User: The target is ribonuclease VapC from Actinomycetota: MTSLVVDASAMFKCLVCEEWSREAVSILQRAEGLTAPDLLYAECANAIWKRVRRGLLVGSDADDLVAQLRAYPLQALPLGDLTADALRISLAFDHPIYGCYYVAAAIQSGHTLVTADRVLAKLARDVGLEERVVLLGEERS

The starting minibinder: MSERERRREALREMLEAARKARDSDPKEGARLYMEALRRYEEAGGEPYYLEFLKRQNARALERGDEETIRYIIRDLREMIEE

Backbone model:
């Protein structure tokens, strides 16, 4: 039983059925705690917006998804508290800043990062998280 | 028929309903999906999904959301083989 840092790719799979949604739901349901940078909300909102733009959702569905996201017991971390560490990682590994907030959150919290983003998982491992990274869809046994 | 066999049969019915929604009749497929889901739950099945995911799947079927329906079908195939 592990506390997690959750990125948008993993969280969104718990809102709408996508590849690896069953794994994502299972992992988050079994977690002792859920943590994320405040950025998580903006990224999930953008993902909802993209589905509305594609005609896959209507406005009332979007409202329901936001309510569902907000109902998760996430410990939201202010971006300001993460920025110094996120920038250090971004510069050291030449990686866009946004993913580095999630890695910084995992470092500061000591929690396991859960993501569906292969590039972010690689970054987190290169930074030194090693076994504290779960990439959805990756075979582990 | 055992409860385990009834659950598996309900999953096959859900899969058939999702395929119907994909291929020909989104609203009827969504209706049949929800009927089969009820039989799955009555036979002791408890979906891992949060309640809103169950509702979102039915909405995706009803809308004919092809991308989401592909993942619904994939998940059902995996559950049937478990």
């Amino acid at each position: 039983m592990t506390s997690l840092v959750v990125d948008a790719s993993a969280m969104f799979k718990c809102l709408v059925c996508e590849e690896w949604s069953r794994e994502a739901v299972s992992i988050l349901q079994r977690a002792e705690g859920l943590t994320a940078p405040d950025l998580l909300y903006a990224e999930c909102a953008n993902a909802i917006w993209k589905r509305v733009r594609r005609g896959l959702l209507v406005g009332s569905d979007a409202d329901d998804l936001v309510a569902q996201l907000r109902a998760y017991p996430l410990q939201a971390l202010p971006l300001g508290d993460l920025t110094a560490d996120a920038l250090r990682i971004s510069l050291a590994f030449d990686h866009p800043i946004y993913g580095c907030y999630y890695v910084a959150a995992a470092i500061q919290s000591g929690h396991t990062l859960v993501t569906a983003d292969r590039v972010l998982a690689k970054l987190a491992r290169d930074v030194g998280l090693e076994e504290r990274v779960v990439l959805l869809g990756e075979e582990r046994s | 028929m055992s409860e385990r066999e009834r659950r598996r049969e309900a999953l096959r019915e859900m899969l058939e309903a999702a395929r119907k929604a994909r291929d020909s009749d989104p609203k009827e497929g969504a209706r049949l999906y929800m009927e089969a889901l009820r039989r799955y739950e009555e036979a002791g099945g408890e979906p891992y999904y949060l309640e809103f995911l169950k509702r979102q799947n039915a909405r995706a079927l009803e809308r004919g959301d092809e991308e989401t329906i592909r993942y619904i079908i994939r998940d059902l195939r995996e559950m049937i083989e478990e």

Every structure and binding effect here is a computed prediction, not a measurement.

The first step is Gln56→Met + Glu67→Phe + Tyr71→Phe. Binder Gln56 touches target Leu65, Glu67 pairs with target Arg54, and Tyr71 lies against the target's Cys17–Glu19 loop. Evaluate the effect on affinity.

Expert: No discernible effect is predicted, so the start remains the incumbent. Met56 touches target Asp61 and Leu65, Phe67 meets Arg51 and Leu56, and Phe71 keeps the loop contacts. Added packing may offset lost salt bridges.

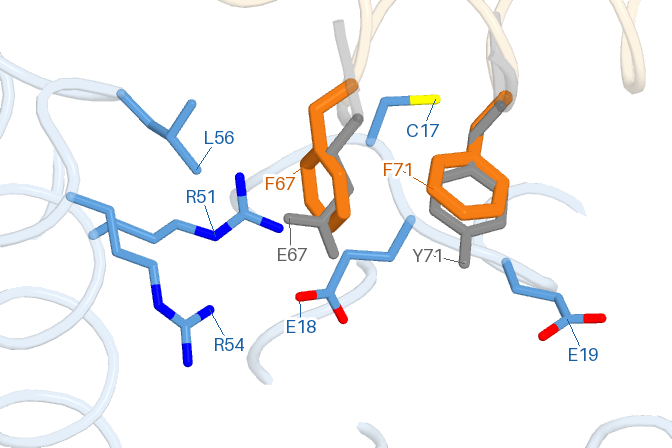
Tyr71→Phe and Glu67→Phe by target Cys17–Glu19, Arg51, Arg54 and Leu56, with old side chains gray, new ones orange and target residues blue. Dashes in these pictures mark polar contacts in a single prediction; the text follows the consensus of the predictions, so the two can differ.

User: Is Tyr48→Glu + Tyr71→Phe a stronger or weaker candidate? Tyr48, in a binder loop, grazes target Arg22, Val25 and Gln29.

Expert: Neither; it is predicted to be equivalent and is not kept. Glu48's backbone hydrogen-bonds to target Gln29. Phe71 again preserves its contacts, suggesting the hydroxyl is dispensable.

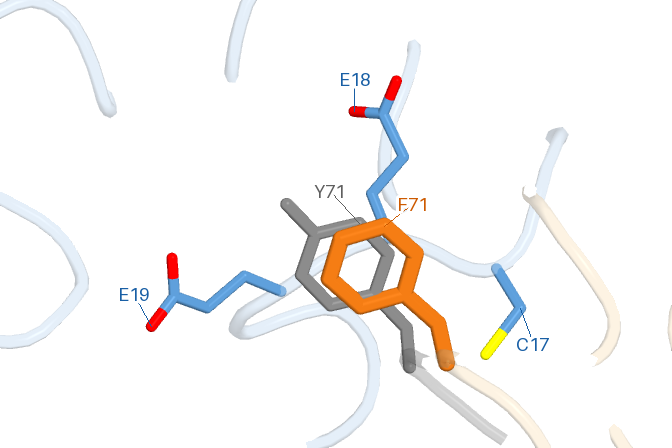
Tyr71→Phe beside target Cys17–Glu19.

User: Does Leu32→Glu + Leu53→Phe + Tyr71→Leu bind more tightly or loosely? Leu32 has no steady contact; Leu53, in helix 3, touches target Leu15 and Val16.

Expert: More loosely, by prediction. No reliable binding arrangement emerges, so the cause is unclear.

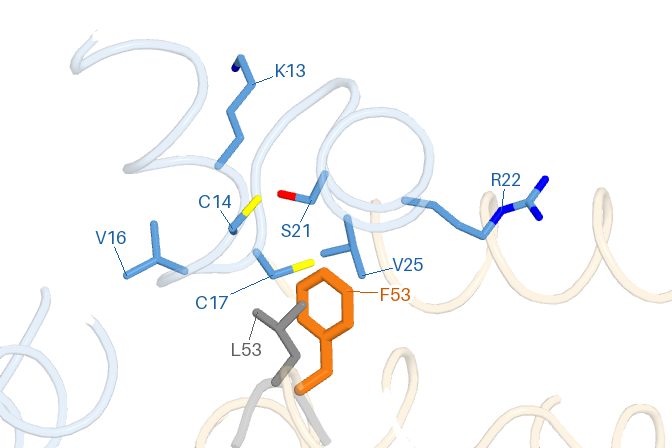
Leu53→Phe near target Cys14, Val16 and Cys17.

User: Which way does binding move with Leu50→Val + Phe52→Glu? In helix 3, Leu50 touches target Tyr72, and Phe52 contacts Cys14, Leu15, Gln68 and Tyr72.

Expert: Downward in the prediction, with placement uncertain. Putting a charge against a largely nonpolar patch is plausibly costly.

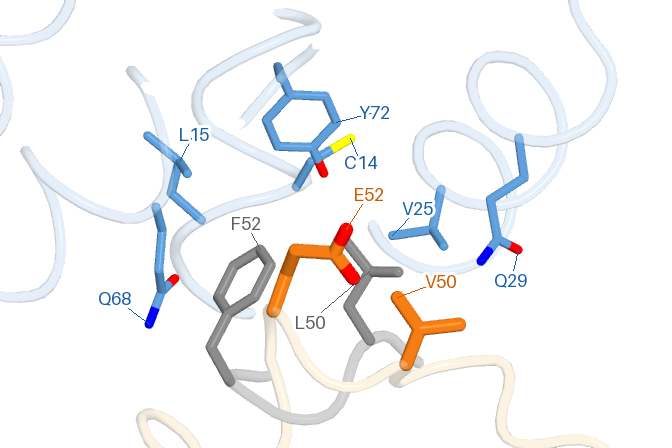
Phe52→Glu and Leu50→Val near target Cys14, Leu15, Gln68 and Tyr72.

User: Evaluate Tyr49→His + Asn57→Trp + Asp65→Val. Tyr49 leans on target Arg22, Asn57 brushes Cys17, and the loop residue Asp65 pairs with Arg51 and touches Leu56.

Expert: Predicted affinity decreases. The complex is too uncertain to interpret, though valine cannot preserve the salt bridge.

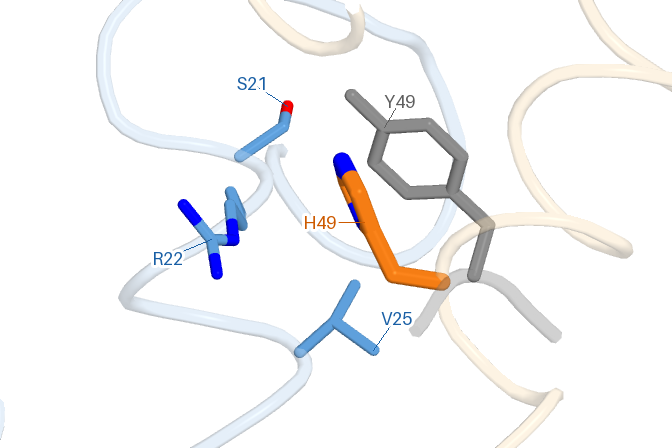
Tyr49→His near target Ser21, Arg22 and Val25.

User: Is Tyr48→Glu + Thr68→Ser + Arg74→Lys stronger or weaker? In helix 4, Thr68 touches target Cys17 and hydrogen-bonds to Arg51, while Arg74 pairs with Glu19.

Expert: Predicted stronger, making it the incumbent. Glu48 now pairs with target Arg30, Ser68 hydrogen-bonds to Cys17's backbone, and Lys74 only skims Glu19. Binder Glu46 also pairs with target Arg22. Better charge matching may help, but Glu48 brought no gain earlier, so the credit stays with the combination.

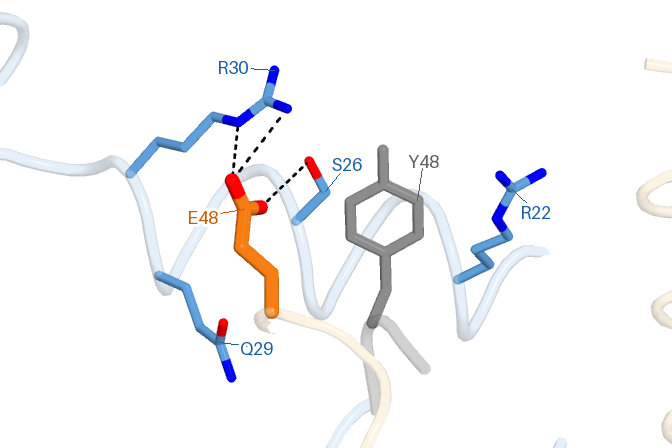
Tyr48→Glu near target Arg22, Ser26, Gln29 and Arg30.

User: Is Arg55→Glu + Asp75→Glu + Glu82→Val tighter or looser? Arg55 pairs with target Asp64 and touches Gln68; Asp75 touches Arg22, and the terminal Glu82 pairs with it.

Expert: Looser than the incumbent, as modelled. Glu75 gains a salt bridge to target Arg22, but Glu55 and Val82 disengage and binder Glu46 loses its bridge. The losses probably outweigh the gain.

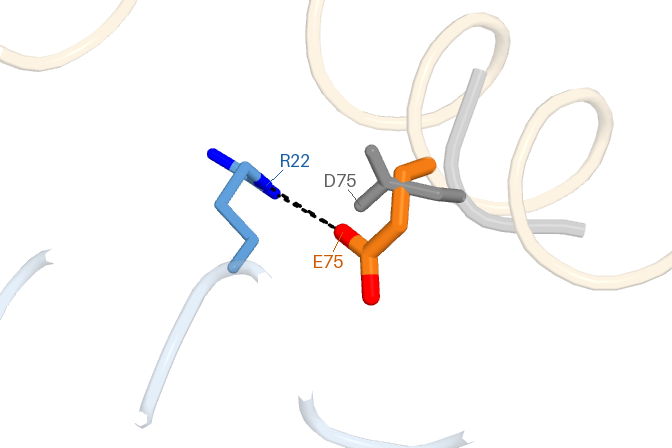
Asp75→Glu beside target Arg22.

User: Where does binding go with Glu46→Asp + Leu53→Met + Tyr71→Phe? Loop residue Glu46 pairs with target Arg22, Leu53 now lacks steady contact, and Tyr71 touches Glu18 and Glu19.

Expert: Sharply upward in the prediction; this becomes the incumbent. Asp46 and Phe71 keep the same partners, Met53 stays disengaged, and binder Ser68 adds packing against target Cys17. Such small contact changes hardly explain the gain.

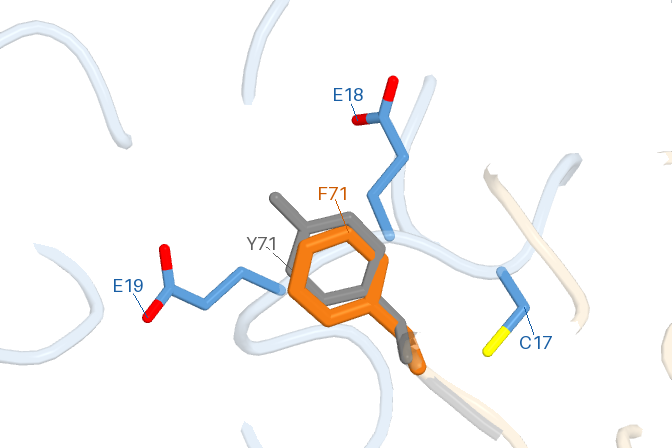
Tyr71→Phe beside target Cys17–Glu19.

User: Evaluate Arg59→Lys + Asp65→Val + Glu67→Leu. Arg59 pairs with target Asp61, Asp65 with Arg51, and Glu67 with Arg51 and Arg54.

Expert: Predicted affinity decreases greatly. Lys59 bridges target Asp61 and Asp64, but Val65 and Leu67 lose contact. Removing both acids facing the arginines likely hurts.

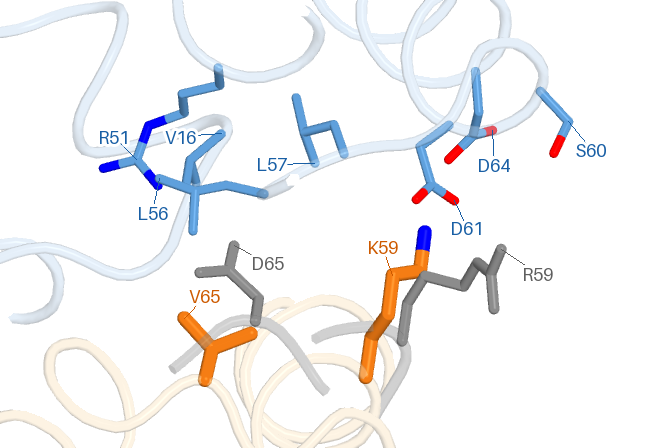
Arg59→Lys and Asp65→Val near target Arg51, Leu56, Asp61 and Asp64.

User: Is Asp46→Gln + Met79→Lys stronger or weaker? Asp46 pairs with target Arg22, and Met79, in helix 4, rests against it.

Expert: Far weaker, the prediction suggests. Gln46 disengages and Lys79 brings positive charge near that arginine, apparently trading attraction for repulsion.

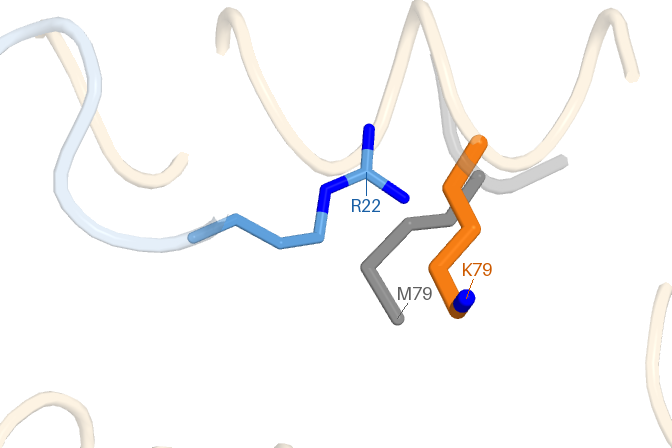
Met79→Lys beside target Arg22.

User: Is Asp65→Glu + Glu66→Gln + Phe71→Asn tighter or looser? Asp65 pairs with target Arg51, Glu66 grazes Leu56, and Phe71 covers Glu18 and Glu19.

Expert: Much looser in the prediction, with no dependable placement. Losing the ring or lengthening the acid could be responsible.

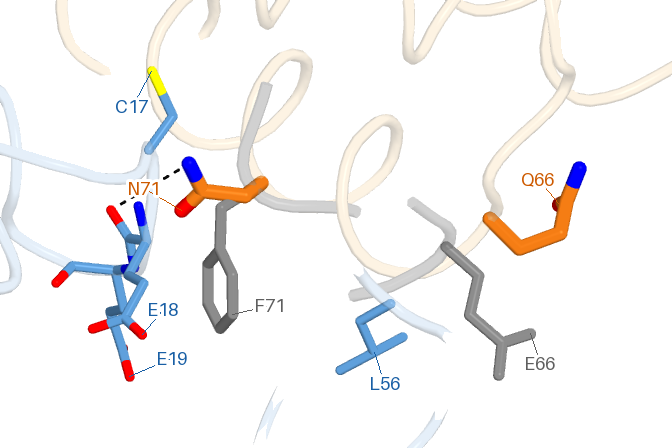
Phe71→Asn and Glu66→Gln near target Cys17–Glu19 and Leu56.

User: Which direction with Glu67→Gln + Glu82→Met? Glu67 bridges target Arg51 and Arg54; Glu82 bridges Arg22.

Expert: Predicted binding moves far downward. Gln67 hydrogen-bonds to target Arg54, Met82 only brushes Arg22, and binder Asp46 loses its bridge too. Neutral side chains seem poor substitutes for this pair of acids.

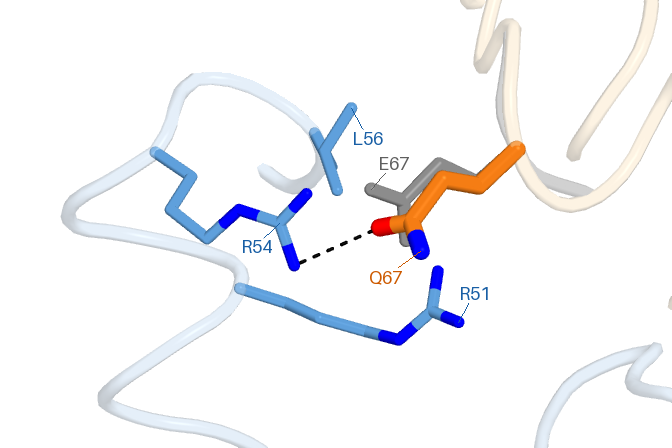
Glu67→Gln near target Arg51, Arg54 and Leu56.

User: Evaluate Gln56→Tyr + Glu66→Lys + Glu82→Gln. Gln56 now touches target Leu15 and hydrogen-bonds to Gln68; Glu66 skims Leu56, and Glu82 pairs with Arg22.

Expert: Predicted affinity drops steeply, and the binder finds no clear position. Tyrosine's bulk or the more positive charge might be to blame.

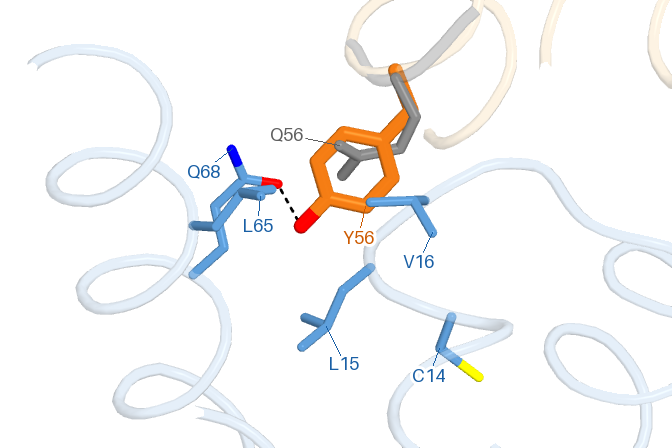
Gln56→Tyr near target Cys14–Val16, Leu65 and Gln68.

User: Is Arg38→Glu + Glu66→Leu stronger or weaker? Arg38, in helix 2, has no steady contact; Glu66 lightly touches target Leu56.

Expert: Stronger, as computed, and it becomes the incumbent. Neither new residue steadily touches the target, so the benefit is probably indirect. Binder Gln56 and Arg59 gain hydrogen bonds to the backbone of target Cys14 and Leu15, respectively, although some other contacts go.

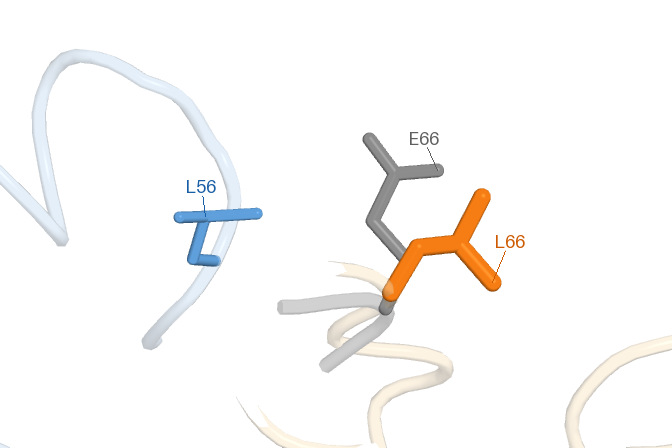
Glu66→Leu near target Leu56.

User: Is Asp46→Ser + Gln56→Glu + Glu82→Lys tighter or looser? Both acids pair with target Arg22; Gln56 hydrogen-bonds to Cys14 and Gln68.

Expert: Far looser, by prediction. Ser46 and Lys82 disengage, and Glu56 keeps only its contact with target Leu15. The lost bridges and hydrogen bonds probably both matter; glutamate cannot donate to a backbone carbonyl.

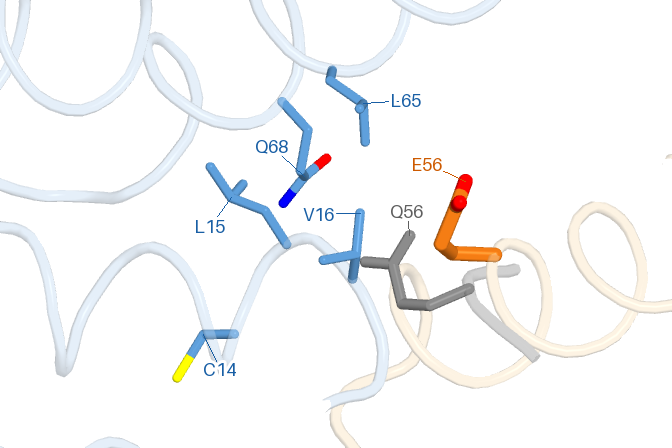
Gln56→Glu near target Cys14–Val16, Leu65 and Gln68.

User: Which way with Glu48→Thr + Glu67→Arg + Glu82→Arg? These acids pair with target Arg30, Arg51 and Arg54, and Arg22, respectively.

Expert: Downward, as modelled. Thr48 keeps only the backbone bond to target Gln29, and both new arginines face target arginines, which likely repel them.

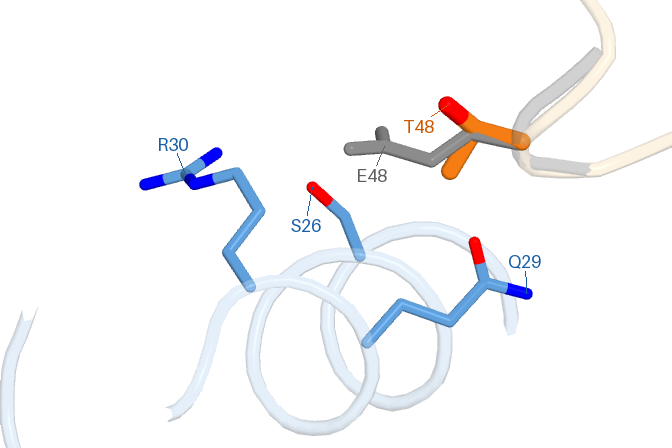
Glu48→Thr near target Ser26, Gln29 and Arg30.

User: Evaluate Phe52→Leu + Arg55→Gly + Asp65→Ser. Phe52 now sits among target Cys14, Val16, Cys17, Ser21 and Val25; Arg55 pairs with Asp64, and Asp65 with Arg51.

Expert: Predicted affinity falls heavily. Leu52 reaches only target Val16 and Cys17, and both salt bridges vanish. Leucine seems to underfill the site, and glycine may also loosen helix 3.

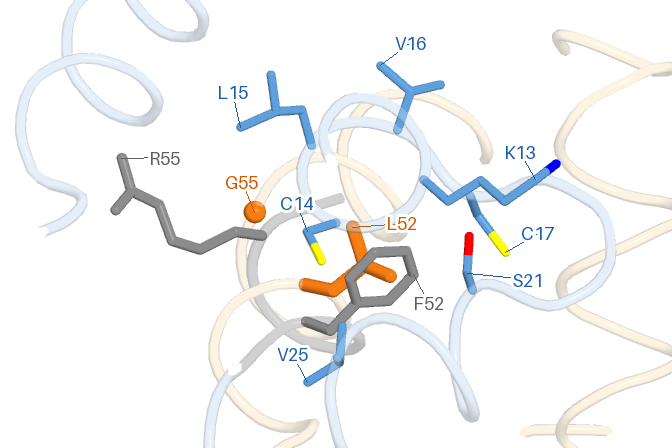
Phe52→Leu and Arg55→Gly near target Lys13–Cys17, Ser21 and Val25.

User: Is Asp46→Gly + Glu48→Asp + Arg63→Pro stronger or weaker? Asp46 pairs with target Arg22, Glu48 holds Ser26, Gln29 and Arg30, and Arg63 pairs with Asp61.

Expert: Predicted much weaker. Gly46 and Pro63 disengage, while Asp48 retains only target Gln29, perhaps being too short for Arg30. Proline may also distort helix 3.

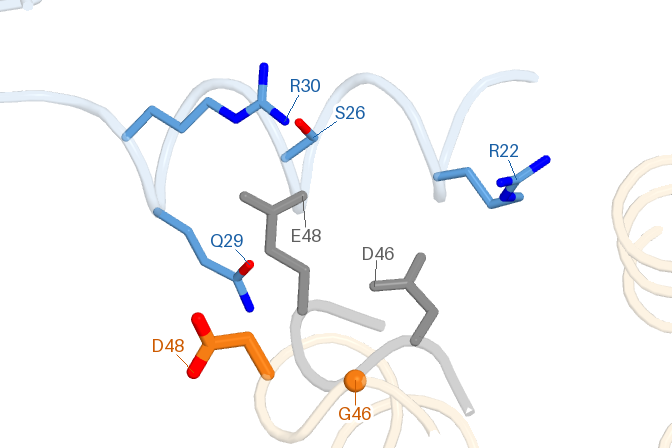
Glu48→Asp and Asp46→Gly near target Arg22, Ser26, Gln29 and Arg30.

User: Is Arg59→Asn + Phe71→Trp + Glu82→Ile tighter or looser? Arg59 engages target Leu15, Asp61, Asp64 and Leu65; Phe71 touches Glu18 and Glu19; Glu82 pairs with Arg22.

Expert: Much looser, in the prediction. Trp71 adds target Cys17, but Asn59 scarcely reaches Asp64 and Ile82 disengages. Extra ring surface apparently cannot repay the lost charge pairs.

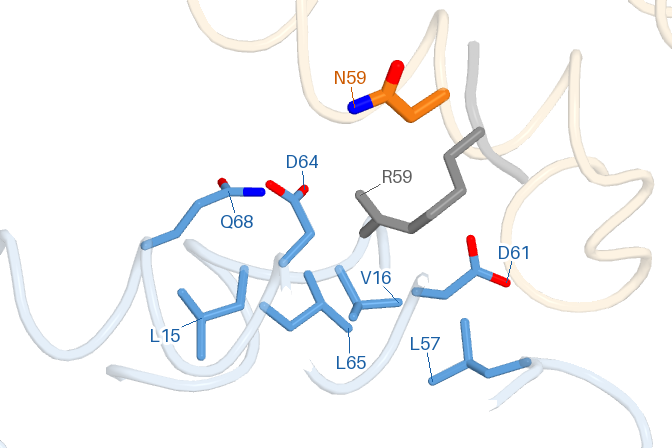
Arg59→Asn near target Leu15, Asp61, Asp64 and Leu65.

User: Which design comes out best, and what does this target want?

Expert: The incumbent, carrying Arg38→Glu + Glu46→Asp + Tyr48→Glu + Leu53→Met + Glu66→Leu + Thr68→Ser + Tyr71→Phe + Arg74→Lys, is predicted to bind far better than the start, with a confidently modelled interface: MSERERRREALREMLEAARKARDSDPKEGARLYMEALERYEEAGGDPEYLEFMKRQNARALERGDLESIRFIIKDLREMIEE

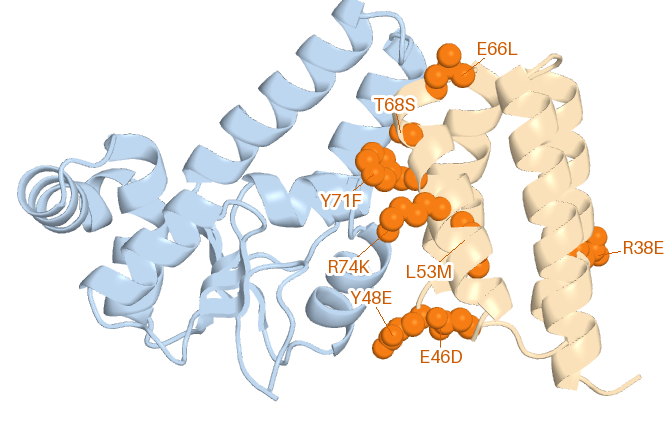
The final complex, with target pale blue, binder pale orange and side chains differing from the start as orange spheres.

Since replacements came in groups, individual roles are inferred. The predictions favor binder acids facing target arginines: Asp46 and Glu82 at Arg22, Glu48 at Arg30, Asp65 at Arg51, and Glu67 at Arg51 and Arg54, though Phe67 was tolerated in one early combination. Binder Arg55, Arg59 and Arg63 supply long, positive side chains for target Asp61 and Asp64.

Between these charges, the predictions favor aromatic rings at binder positions 52 and 71, against the target's Cys14–Val25 stretch, with Gln56 and Ser68 hydrogen-bonding to its backbone. They disfavor positive charge near the target's arginines, stripping away the paired acids, a smaller or charged residue at 52, and glycine or proline in helix 3.